Nanobody recognition of a Paenibacillaceae phage protein

The target is a phage protein from Paenibacillaceae, or possibly one domain of it. Its site spans strands, helices and loops, mixing charged and polar side chains with aromatic and aliphatic ones. The binder is a nanobody of 114 residues, numbered sequentially along its chain. All structures here are computed, and every binding outcome is inferred from them rather than measured.

Target sequence: MSDFTVIFTDDTELAEHEAVNKGYRNDVFVKIQEDYYNLKVYDIVRLKQDFESEVEAYGYYSVEPNLVLVTEVSTDNVMKIIAQLYEDGYFHHLKPVDKKIFDLV

Starting nanobody: QVQLVETGGGLVQPGGSLRLSCTASGFTFSTGWMTWYRQAPGKQRELVAVITPDGNKTNYTDSVRGRFTISRDNTKNMVYLQMNSLKPEDTAVYYCNVINGDSWGQGTQVTVSS

Predicted structure:
Amino acid sequence: MSDFTVIFTDDTELAEHEAVNKGYRNDVFVKIQEDYYNLKVYDIVRLKQDFESEVEAYGYYSVEPNLVLVTEVSTDNVMKIIAQLYEDGYFHHLKPVDKKIFDLV
Amino acid sequence: QVQLVETGGGLVQPGGSLRLSCTASGFTFSTGWMTWYRQAPGKQRELVAVITPDGNKTNYTDSVRGRFTISRDNTKNMVYLQMNSLKPEDTAVYYCNVINGDSWGQGTQVTVSS
């Protein structure tokens, strides 16, 4: 039983294909009651690329609280992972986003 | 720690234009949804515009749609707000932020007076 809704703001087949190929998506929102949470979802290949780029540019990589590392950023896998995160109480540790942003996008 | 520095505000006559800039650091800029807010004296901070991380989608509150344009340059960690056809009602301190940020910069004052 779930009291959450997963929303992908870019839900075309082309967008999913490109997300899987690039190993990253940030169009993932989770609605729990009246609150919305944004996730940044990475596979390890892309996370390593971003780590190396950020360290080269700035000397460090800041791991954000809403970063989730998965084996594949496909819609089906992300939906399964979010269900598990919800059951594990993961969203208790995040701050929700301004819900007015969601009205605009 | 997220840091935001807003610039480009000033005094302008109705119908004038201004371009605001925001420099952002302390997060991976190219993956962040960026926003502009404004706060007039005695009012709550209100959302003005939003832009996706890749810059491909934007949206605006109704009162500025068609007059304001949000844009970003991910190579410079900058977000911009081009404000055209300014009205006295646009007078406010303008702030940028990332969508999950709870730290705010000093903002930049925009004053539109006849």
């Amino acid at each position: 039983m779930s009291d959450f809704t997963v929303i992908f703001t870019d839900d075309t087949e082309l967008a999913e294909h490109e997300a899987v190929n690039k190993g990253y998506r940030n169009d993932v929102f989770v609605k729990i009651q009246e609150d919305y949470y944004n996730l940044k979802v990475y596979d390890i290949v892309r996370l390593k690329q971003d780590f190396e780029s950020e360290v080269e540019a700035y000397g460090y990589y800041s791991v954000e609280p809403n970063l989730v590392l998965v084996t594949e950023v496909s819609t089906d896998n992300v939906m399964k992972i979010i269900a598990q995160l919800y059951e594990d109480g993961y969203f208790h540790h995040l701050k929700p986003v301004d819900k007015k942003i969601f009205d605009l996008v | 720690q997220v840091q935001l520095v807003e610039t480009g505000g000033g005094l302008v006559q109705p119908g004038g234009s201004l371009r605001l800039s925001c420099t952002a650091s302390g997060f991976t800029f190219s993956t962040g949804w960026m926003t502009w807010y404004r706060q007039a004296p005695g009012k709550q901070r209100e959302l003005v515009a939003v832009i996706t991380p890749d810059g491909n989608k934007t949206n605006y509150t109704d009162s500025v749609r068609g007059r304001f344009t949000i844009s970003r340059d991910n190579t410079k960690n900058m977000v911009y707000l081009q404000m055209n056809s300014l009205k006295p009602e646009d007078t406010a301190v303008y702030y940028c932020n990332v969508i999950n940020g709870d730290s705010w910069g000093q903002g930049t004052q925009v004053t539109v007076s006849s």

Each design mutates the running best, initially the starting nanobody, and is compared with it.

1. The takeaway for Thr31Tyr, in CDR1, is that predicted binding deteriorates sharply. Thr31 lies against the target's Tyr24 and Lys40, hydrogen bonding to Lys40 and, through its backbone, to Tyr24. The tyrosine design yields no reliable model of the complex, perhaps because the ring is too large for this space. Thr31 stays.

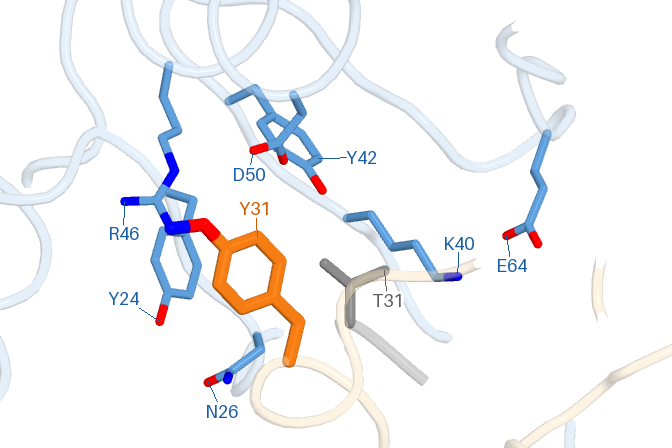
Thr31Tyr near target Tyr24, Lys40 and Tyr42, with the old side chain gray, the new one orange and target residues blue. These views use one predicted model apiece and draw its polar contacts as dashes; a bond that most other predictions lack is treated as absent in the text.

2. The Gly32Ser variant, also in CDR1, is predicted to bind more avidly than the running best. Glycine only grazes the target's Lys40, whereas serine hydrogen bonds to it. The binder's Thr28 also gains hydrogen bonds to target Lys40 and Glu64. A small hydroxyl side chain appears to suit the lysine's amino group while letting the neighboring loop settle. This design becomes the running best.

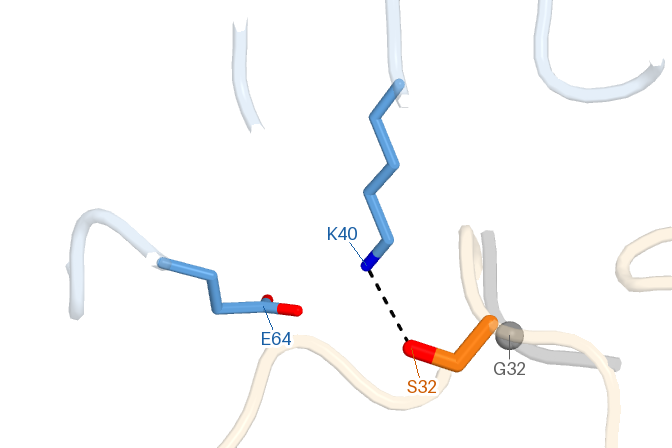
Gly32Ser with target Lys40 and Glu64.

3. Ser32Tyr, Trp33Ile, Pro53Gln and Ile99Met together put predicted binding far below the running best. The original residues span all three CDRs: Ser32 bonds to target Lys40, Trp33 meets Asn26, Phe29 and Val105, Pro53 rests on Asn26, and Ile99 lies against Phe29, Val97 and Ile101. No dependable complex emerges, and the loss cannot be assigned to one mutation. All four are discarded.

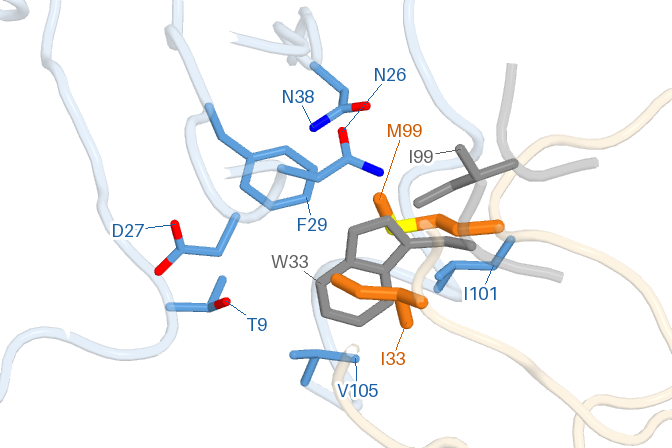
Ile99Met and Trp33Ile near target Asn26, Phe29, Ile101 and Val105.

4. With Thr28Arg, in CDR1, predicted binding holds steady. Threonine hydrogen bonds to target Glu64 and uses its backbone to bond to both Glu64 and Lys40. Arginine retains the backbone bond to Glu64, forms a salt bridge with Glu54 and hydrogen bonds to Tyr61. Elsewhere, the binder's Asn77 loses its bond to target Tyr58. Gains and losses seem to cancel, and Thr28 stays.

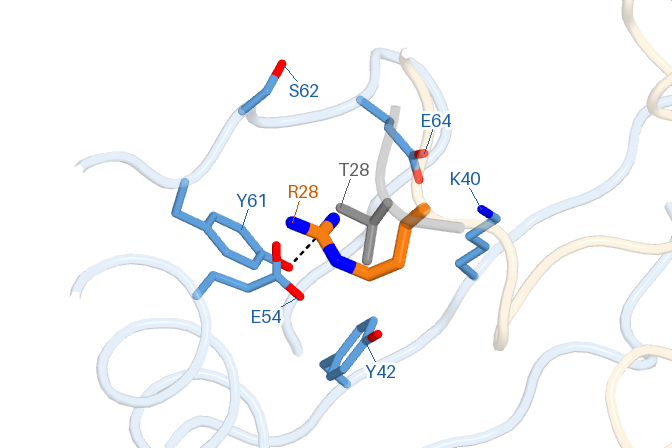
Thr28Arg with target Lys40, Glu54, Tyr61 and Glu64.

5. The variant combining Phe27Tyr, Ser32Leu, Pro53Leu and Ile99Val is expected to bind far less avidly than the running best. Leucine cannot reproduce the hydrogen bond from Ser32 to target Lys40, and valine offers less surface than Ile99 to target Phe29, Val97 and Ile101. Phe27 and Pro53 had fewer contacts to lose. With no trustworthy pose, the cause remains open, and the set is dropped.

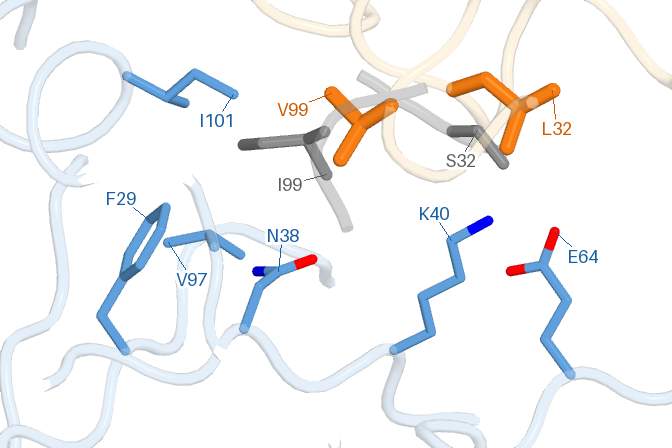
Ile99Val and Ser32Leu near target Phe29, Lys40, Val97 and Ile101.

6. Ser32Met on the binder brings predicted binding down. Methionine rests against target Lys40 but gives up serine's hydrogen bond. The binder's Thr28 also loses its backbone bond to that lysine, although it gains contact with target Glu54 and Tyr61. The added packing apparently does not repay the lost polar contacts, so Ser32 stays.

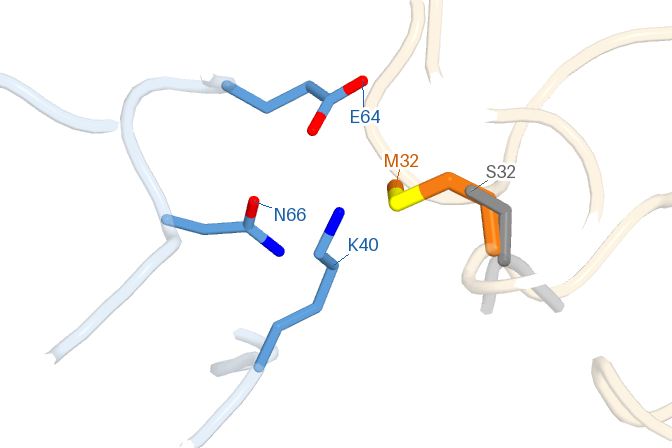
Ser32Met with target Lys40, Glu64 and Asn66.

7. For Thr31Pro, the prediction is that binding deteriorates greatly. Proline leans on target Tyr42 in place of threonine's hydrogen bond and packing with Lys40. The binder's Thr28 loses bonds to target Lys40 and Glu64 as well. Proline has no hydroxyl and restricts the backbone, either of which could unsettle CDR1. It is not kept.

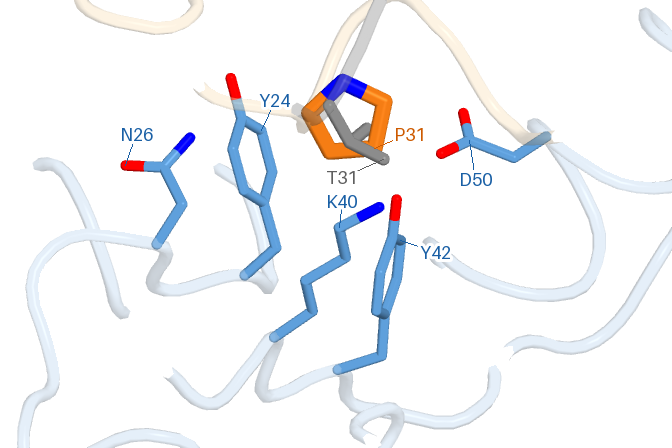
Thr31Pro near target Tyr24, Lys40 and Tyr42.

8. The Ser32Tyr variant, now on its own, is predicted to bind less avidly than the running best. Tyrosine packs and hydrogen bonds with target Glu64 rather than Lys40. The binder's Thr28 trades target Lys40 and Glu64 for Glu54, and its Gln1 gains a backbone bond to target Tyr60. A hydroxyl alone is evidently insufficient: it probably must sit on a short side chain to meet Lys40. Serine remains.

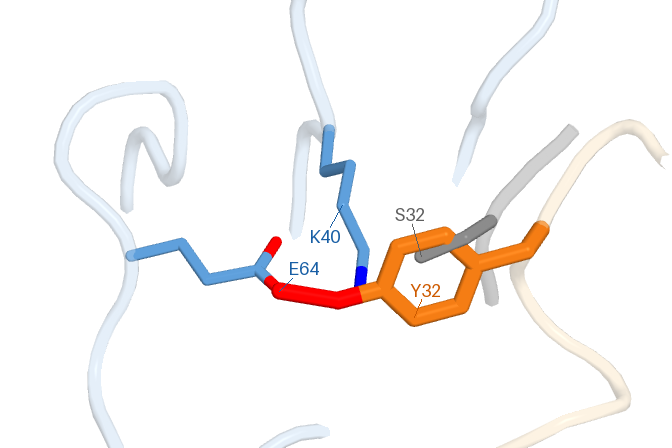
Ser32Tyr with target Lys40 and Glu64.

9. Trp33Tyr, at the end of CDR1, lowers predicted binding. Tryptophan donates a hydrogen bond to the backbone of target Asn26 and lies against Phe29 and Val105. Tyrosine keeps the Phe29 contact and bonds to Thr9, but loses the other two. Its single ring seems an incomplete substitute for the indole, and Trp33 stays.

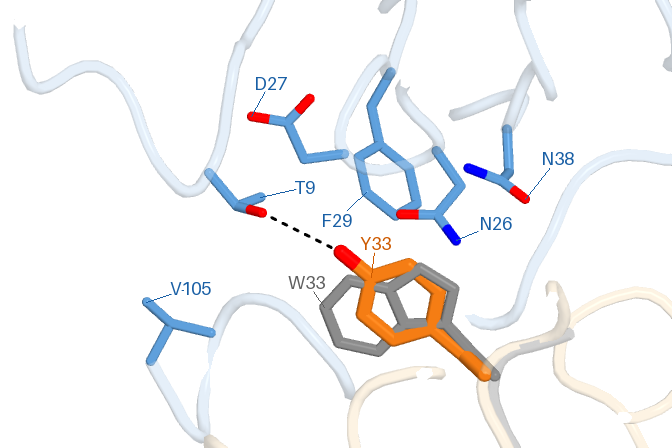
Trp33Tyr near target Thr9, Asn26, Phe29 and Val105.

10. The takeaway for Trp33Ser is a steep fall in predicted binding. No credible complex is obtained. Serine can hydrogen bond, but is presumably too short to reach the target's Asn26 backbone or cover Phe29. The mutation is discarded.

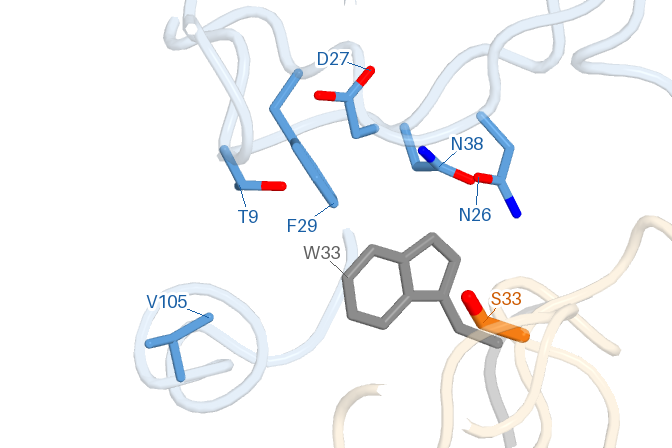
Trp33Ser near target Asn26, Phe29 and Val105.

11. The Trp33Leu variant is expected to bind much less avidly than the running best. It too lacks a reliable pose. Leucine is hydrophobic, but offers neither a flat ring for target Phe29 nor a donor for Asn26. Since tyrosine costs less than serine or leucine, an aromatic surface appears important here. Tryptophan is retained.

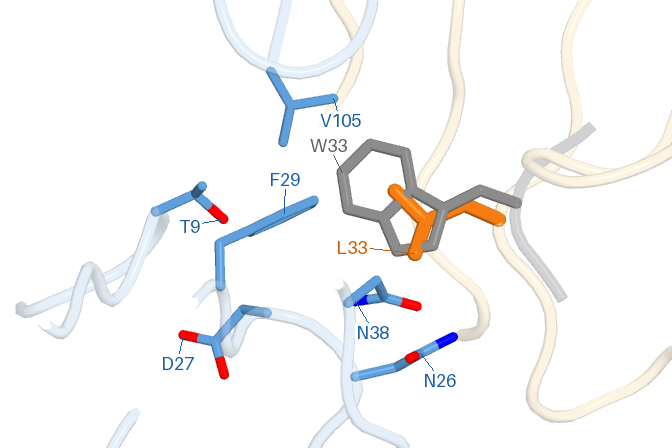
Trp33Leu near target Asn26, Phe29 and Val105.

12. Asn59Ser, in CDR2, sends predicted binding up. Serine keeps asparagine's packing against target Leu104 but loses its hydrogen bond to that residue's backbone. The binder's Tyr60 now forms a backbone-to-backbone bond with target Val105, and its Arg65 takes up contact with that valine as Trp33 releases it. The shorter side chain may let the end of the target chain settle against the nanobody. This design becomes the running best.

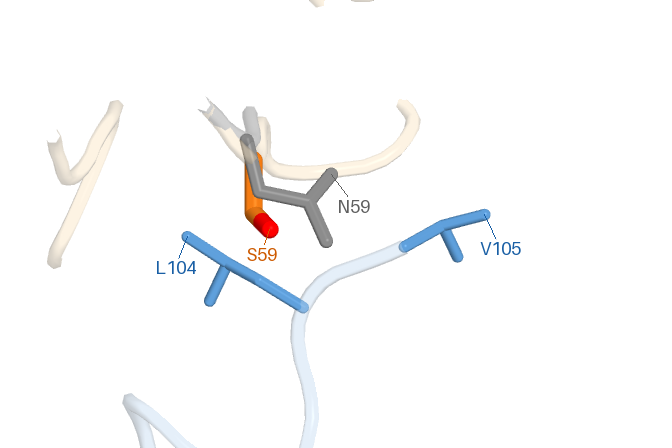
Asn59Ser with target Leu104 and Val105.

13. With Gly26Pro, Thr28Arg, Val50Ile and Asp102Gly, predicted binding deteriorates sharply. Pro26 engages target Tyr60, Arg28 exchanges Lys40 and Glu64 for Glu54 and Tyr58, and Ile50 touches Ile101 as well as Leu104. However, Gly102 in CDR3 all but loses contact with target Lys95, and the binder's Tyr60 and Arg65 let go of target Val105. These losses may outweigh the gains, though no mutation can be singled out. None is kept.

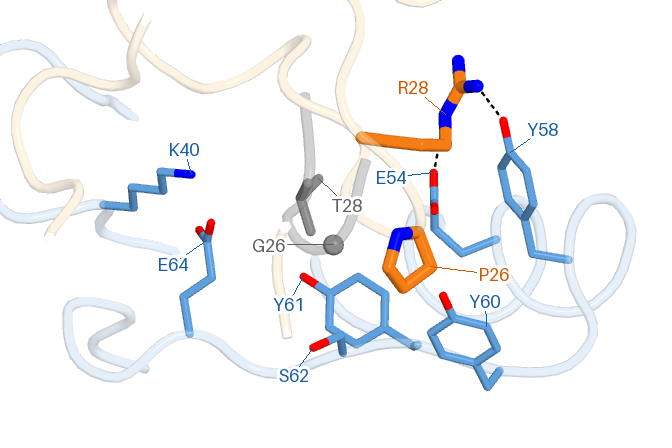
Thr28Arg and Gly26Pro near target Glu54, Tyr58, Tyr60 and Glu64.

14. The Thr28Arg variant, made alone with Ser59 now present, is predicted to bind about as well as the running best. Arginine forms salt bridges with target Glu54 and Glu64, bonds to the Ser62 backbone and touches Tyr61, while the backbone bond to Lys40 disappears. Its charge suits this acidic patch, but exposed salt bridges compete with water and may add little. Thr28 stays.

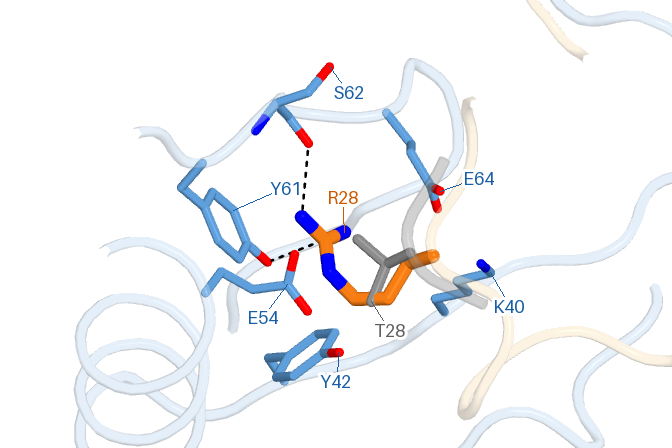
Thr28Arg with target Glu54, Tyr61, Ser62 and Glu64.

15. Thr31Val on the binder puts predicted binding far below the running best. Valine fits against target Tyr24, Lys40 and Tyr42, but cannot make threonine's hydrogen bond to Lys40. The binder's Thr28 loses bonds to target Lys40 and Glu64, and its Val50 leaves target Leu104. Because valine is nearly the same shape as threonine, the comparison points to the hydroxyl as decisive. Thr31 remains.

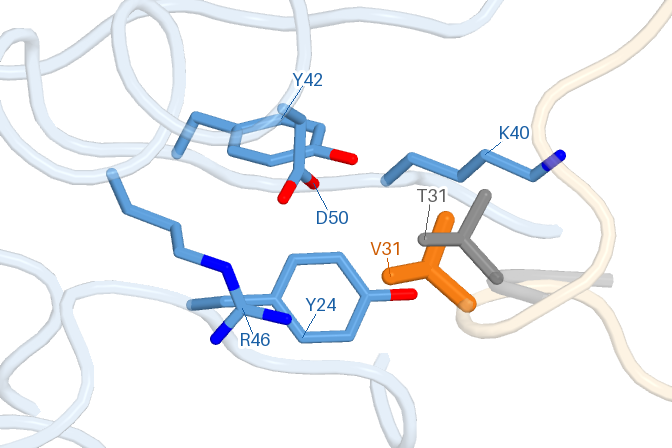
Thr31Val near target Tyr24, Lys40 and Tyr42.

16. For Phe27Lys, Thr28Arg, Pro53Tyr and Asn100Thr together, predicted binding improves. In CDR2, Tyr53 extends across target Tyr24, Arg25 and Asn26, where proline met only Asn26. Arg28 leaves target Lys40 and Glu64 to bond with Ser53 and lie along Glu54 and Tyr58. The binder's Trp33 gains a backbone bond to target Asn26 and contact with Ile101, while its Thr31 no longer packs against target Lys40. Lys27 and Thr100 only skim the target. Broader coverage of the target loop is a plausible explanation, but the credit belongs to the set, which becomes the running best.

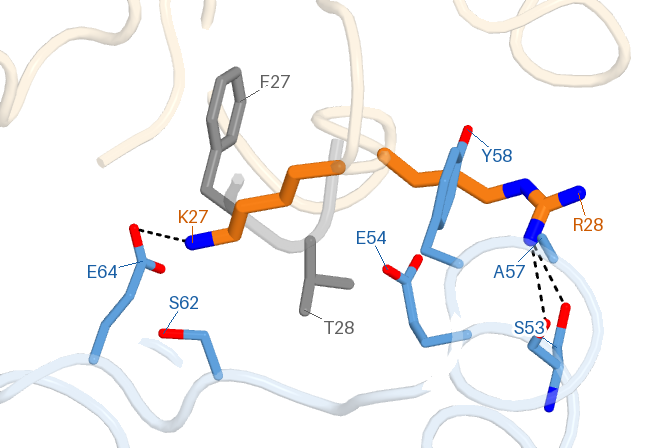
Thr28Arg and Phe27Lys near target Ser53, Glu54, Tyr58 and Glu64, with the old binder laid onto the new pose.

17. The variant with Lys27Phe, Thr31Ile, Tyr53Pro and Ile99Asn is expected to bind far less avidly than the running best. No reliable complex is found. Besides reverting two positions, it removes the hydroxyl that bonds to target Lys40 and places a polar amide where Ile99 met target Phe29, Asn38, Val97 and Ile101. The loss fits the earlier results at position 31, but the contributions cannot be separated. All four are dropped.

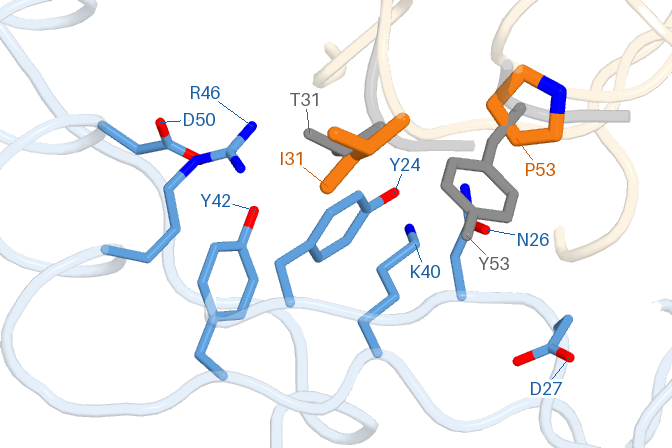
Thr31Ile and Tyr53Pro near target Tyr24, Asn26 and Lys40.

18. Tyr53Asn on the binder brings predicted binding down. Asparagine only brushes target Tyr24 and Asn26 and loses Arg25. The binder's Trp33 gives up its bond to the target's Asn26 backbone and its contact with Ile101, and Arg28 loses its bond to target Ser53. The broad ring thus appears to steady the interface beyond its own contacts. Tyr53 stays.

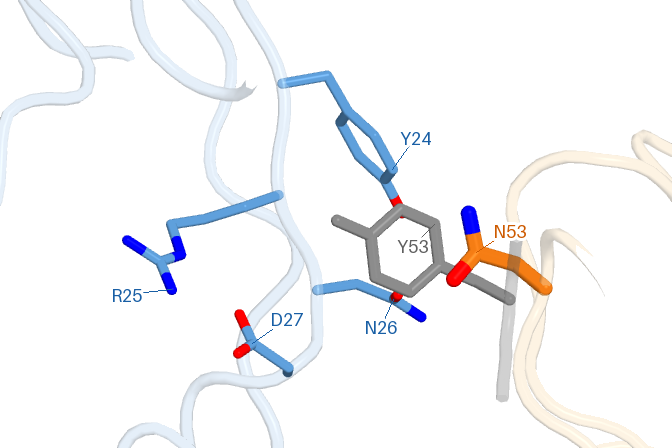
Tyr53Asn with target Tyr24, Arg25 and Asn26.

The overall best is design 16, carrying Phe27Lys, Thr28Arg, Gly32Ser, Pro53Tyr, Asn59Ser and Asn100Thr. Its interface is modelled with confidence, and it is predicted to bind far better than the starting nanobody.

Final nanobody: QVQLVETGGGLVQPGGSLRLSCTASGKRFSTSWMTWYRQAPGKQRELVAVITYDGNKTSYTDSVRGRFTISRDNTKNMVYLQMNSLKPEDTAVYYCNVITGDSWGQGTQVTVSS

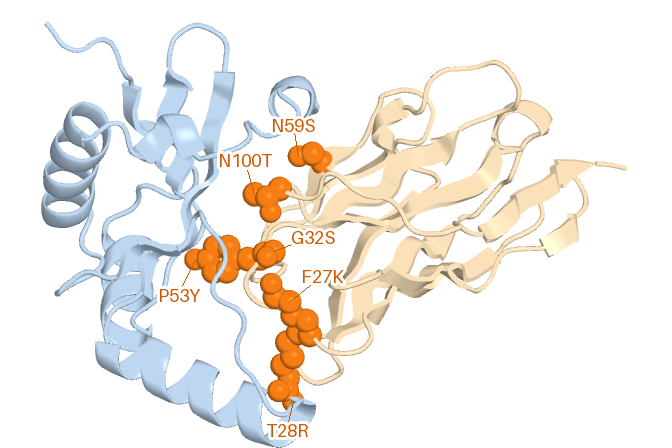
The final complex, with the target pale blue, the binder pale orange and side chains that differ from the start shown as orange spheres.

The predictions favor small hydroxyl side chains facing the target's Lys40: threonine at binder position 31 and serine at 32. They favor tryptophan at 33, covering target Phe29 and bonding to the Asn26 backbone, and tyrosine over asparagine at 53, across the target loop from Tyr24 to Asn26. Serine is preferred to asparagine at 59, beside target Leu104. Position 28 accepts either threonine or arginine.

In the final model, the binder's Leu47, Val50 and Ile99 also provide nonpolar cover for target Ile101 and its surroundings, while its Tyr37 and Asp102 pair with target Asp98 and Lys95, respectively. None of these is tested alone, so keeping them is a precaution. The predictions argue against removing the hydroxyl or adding a ring at 31, putting bulky side chains at 32, and shrinking the aromatic residues at 33 and 53.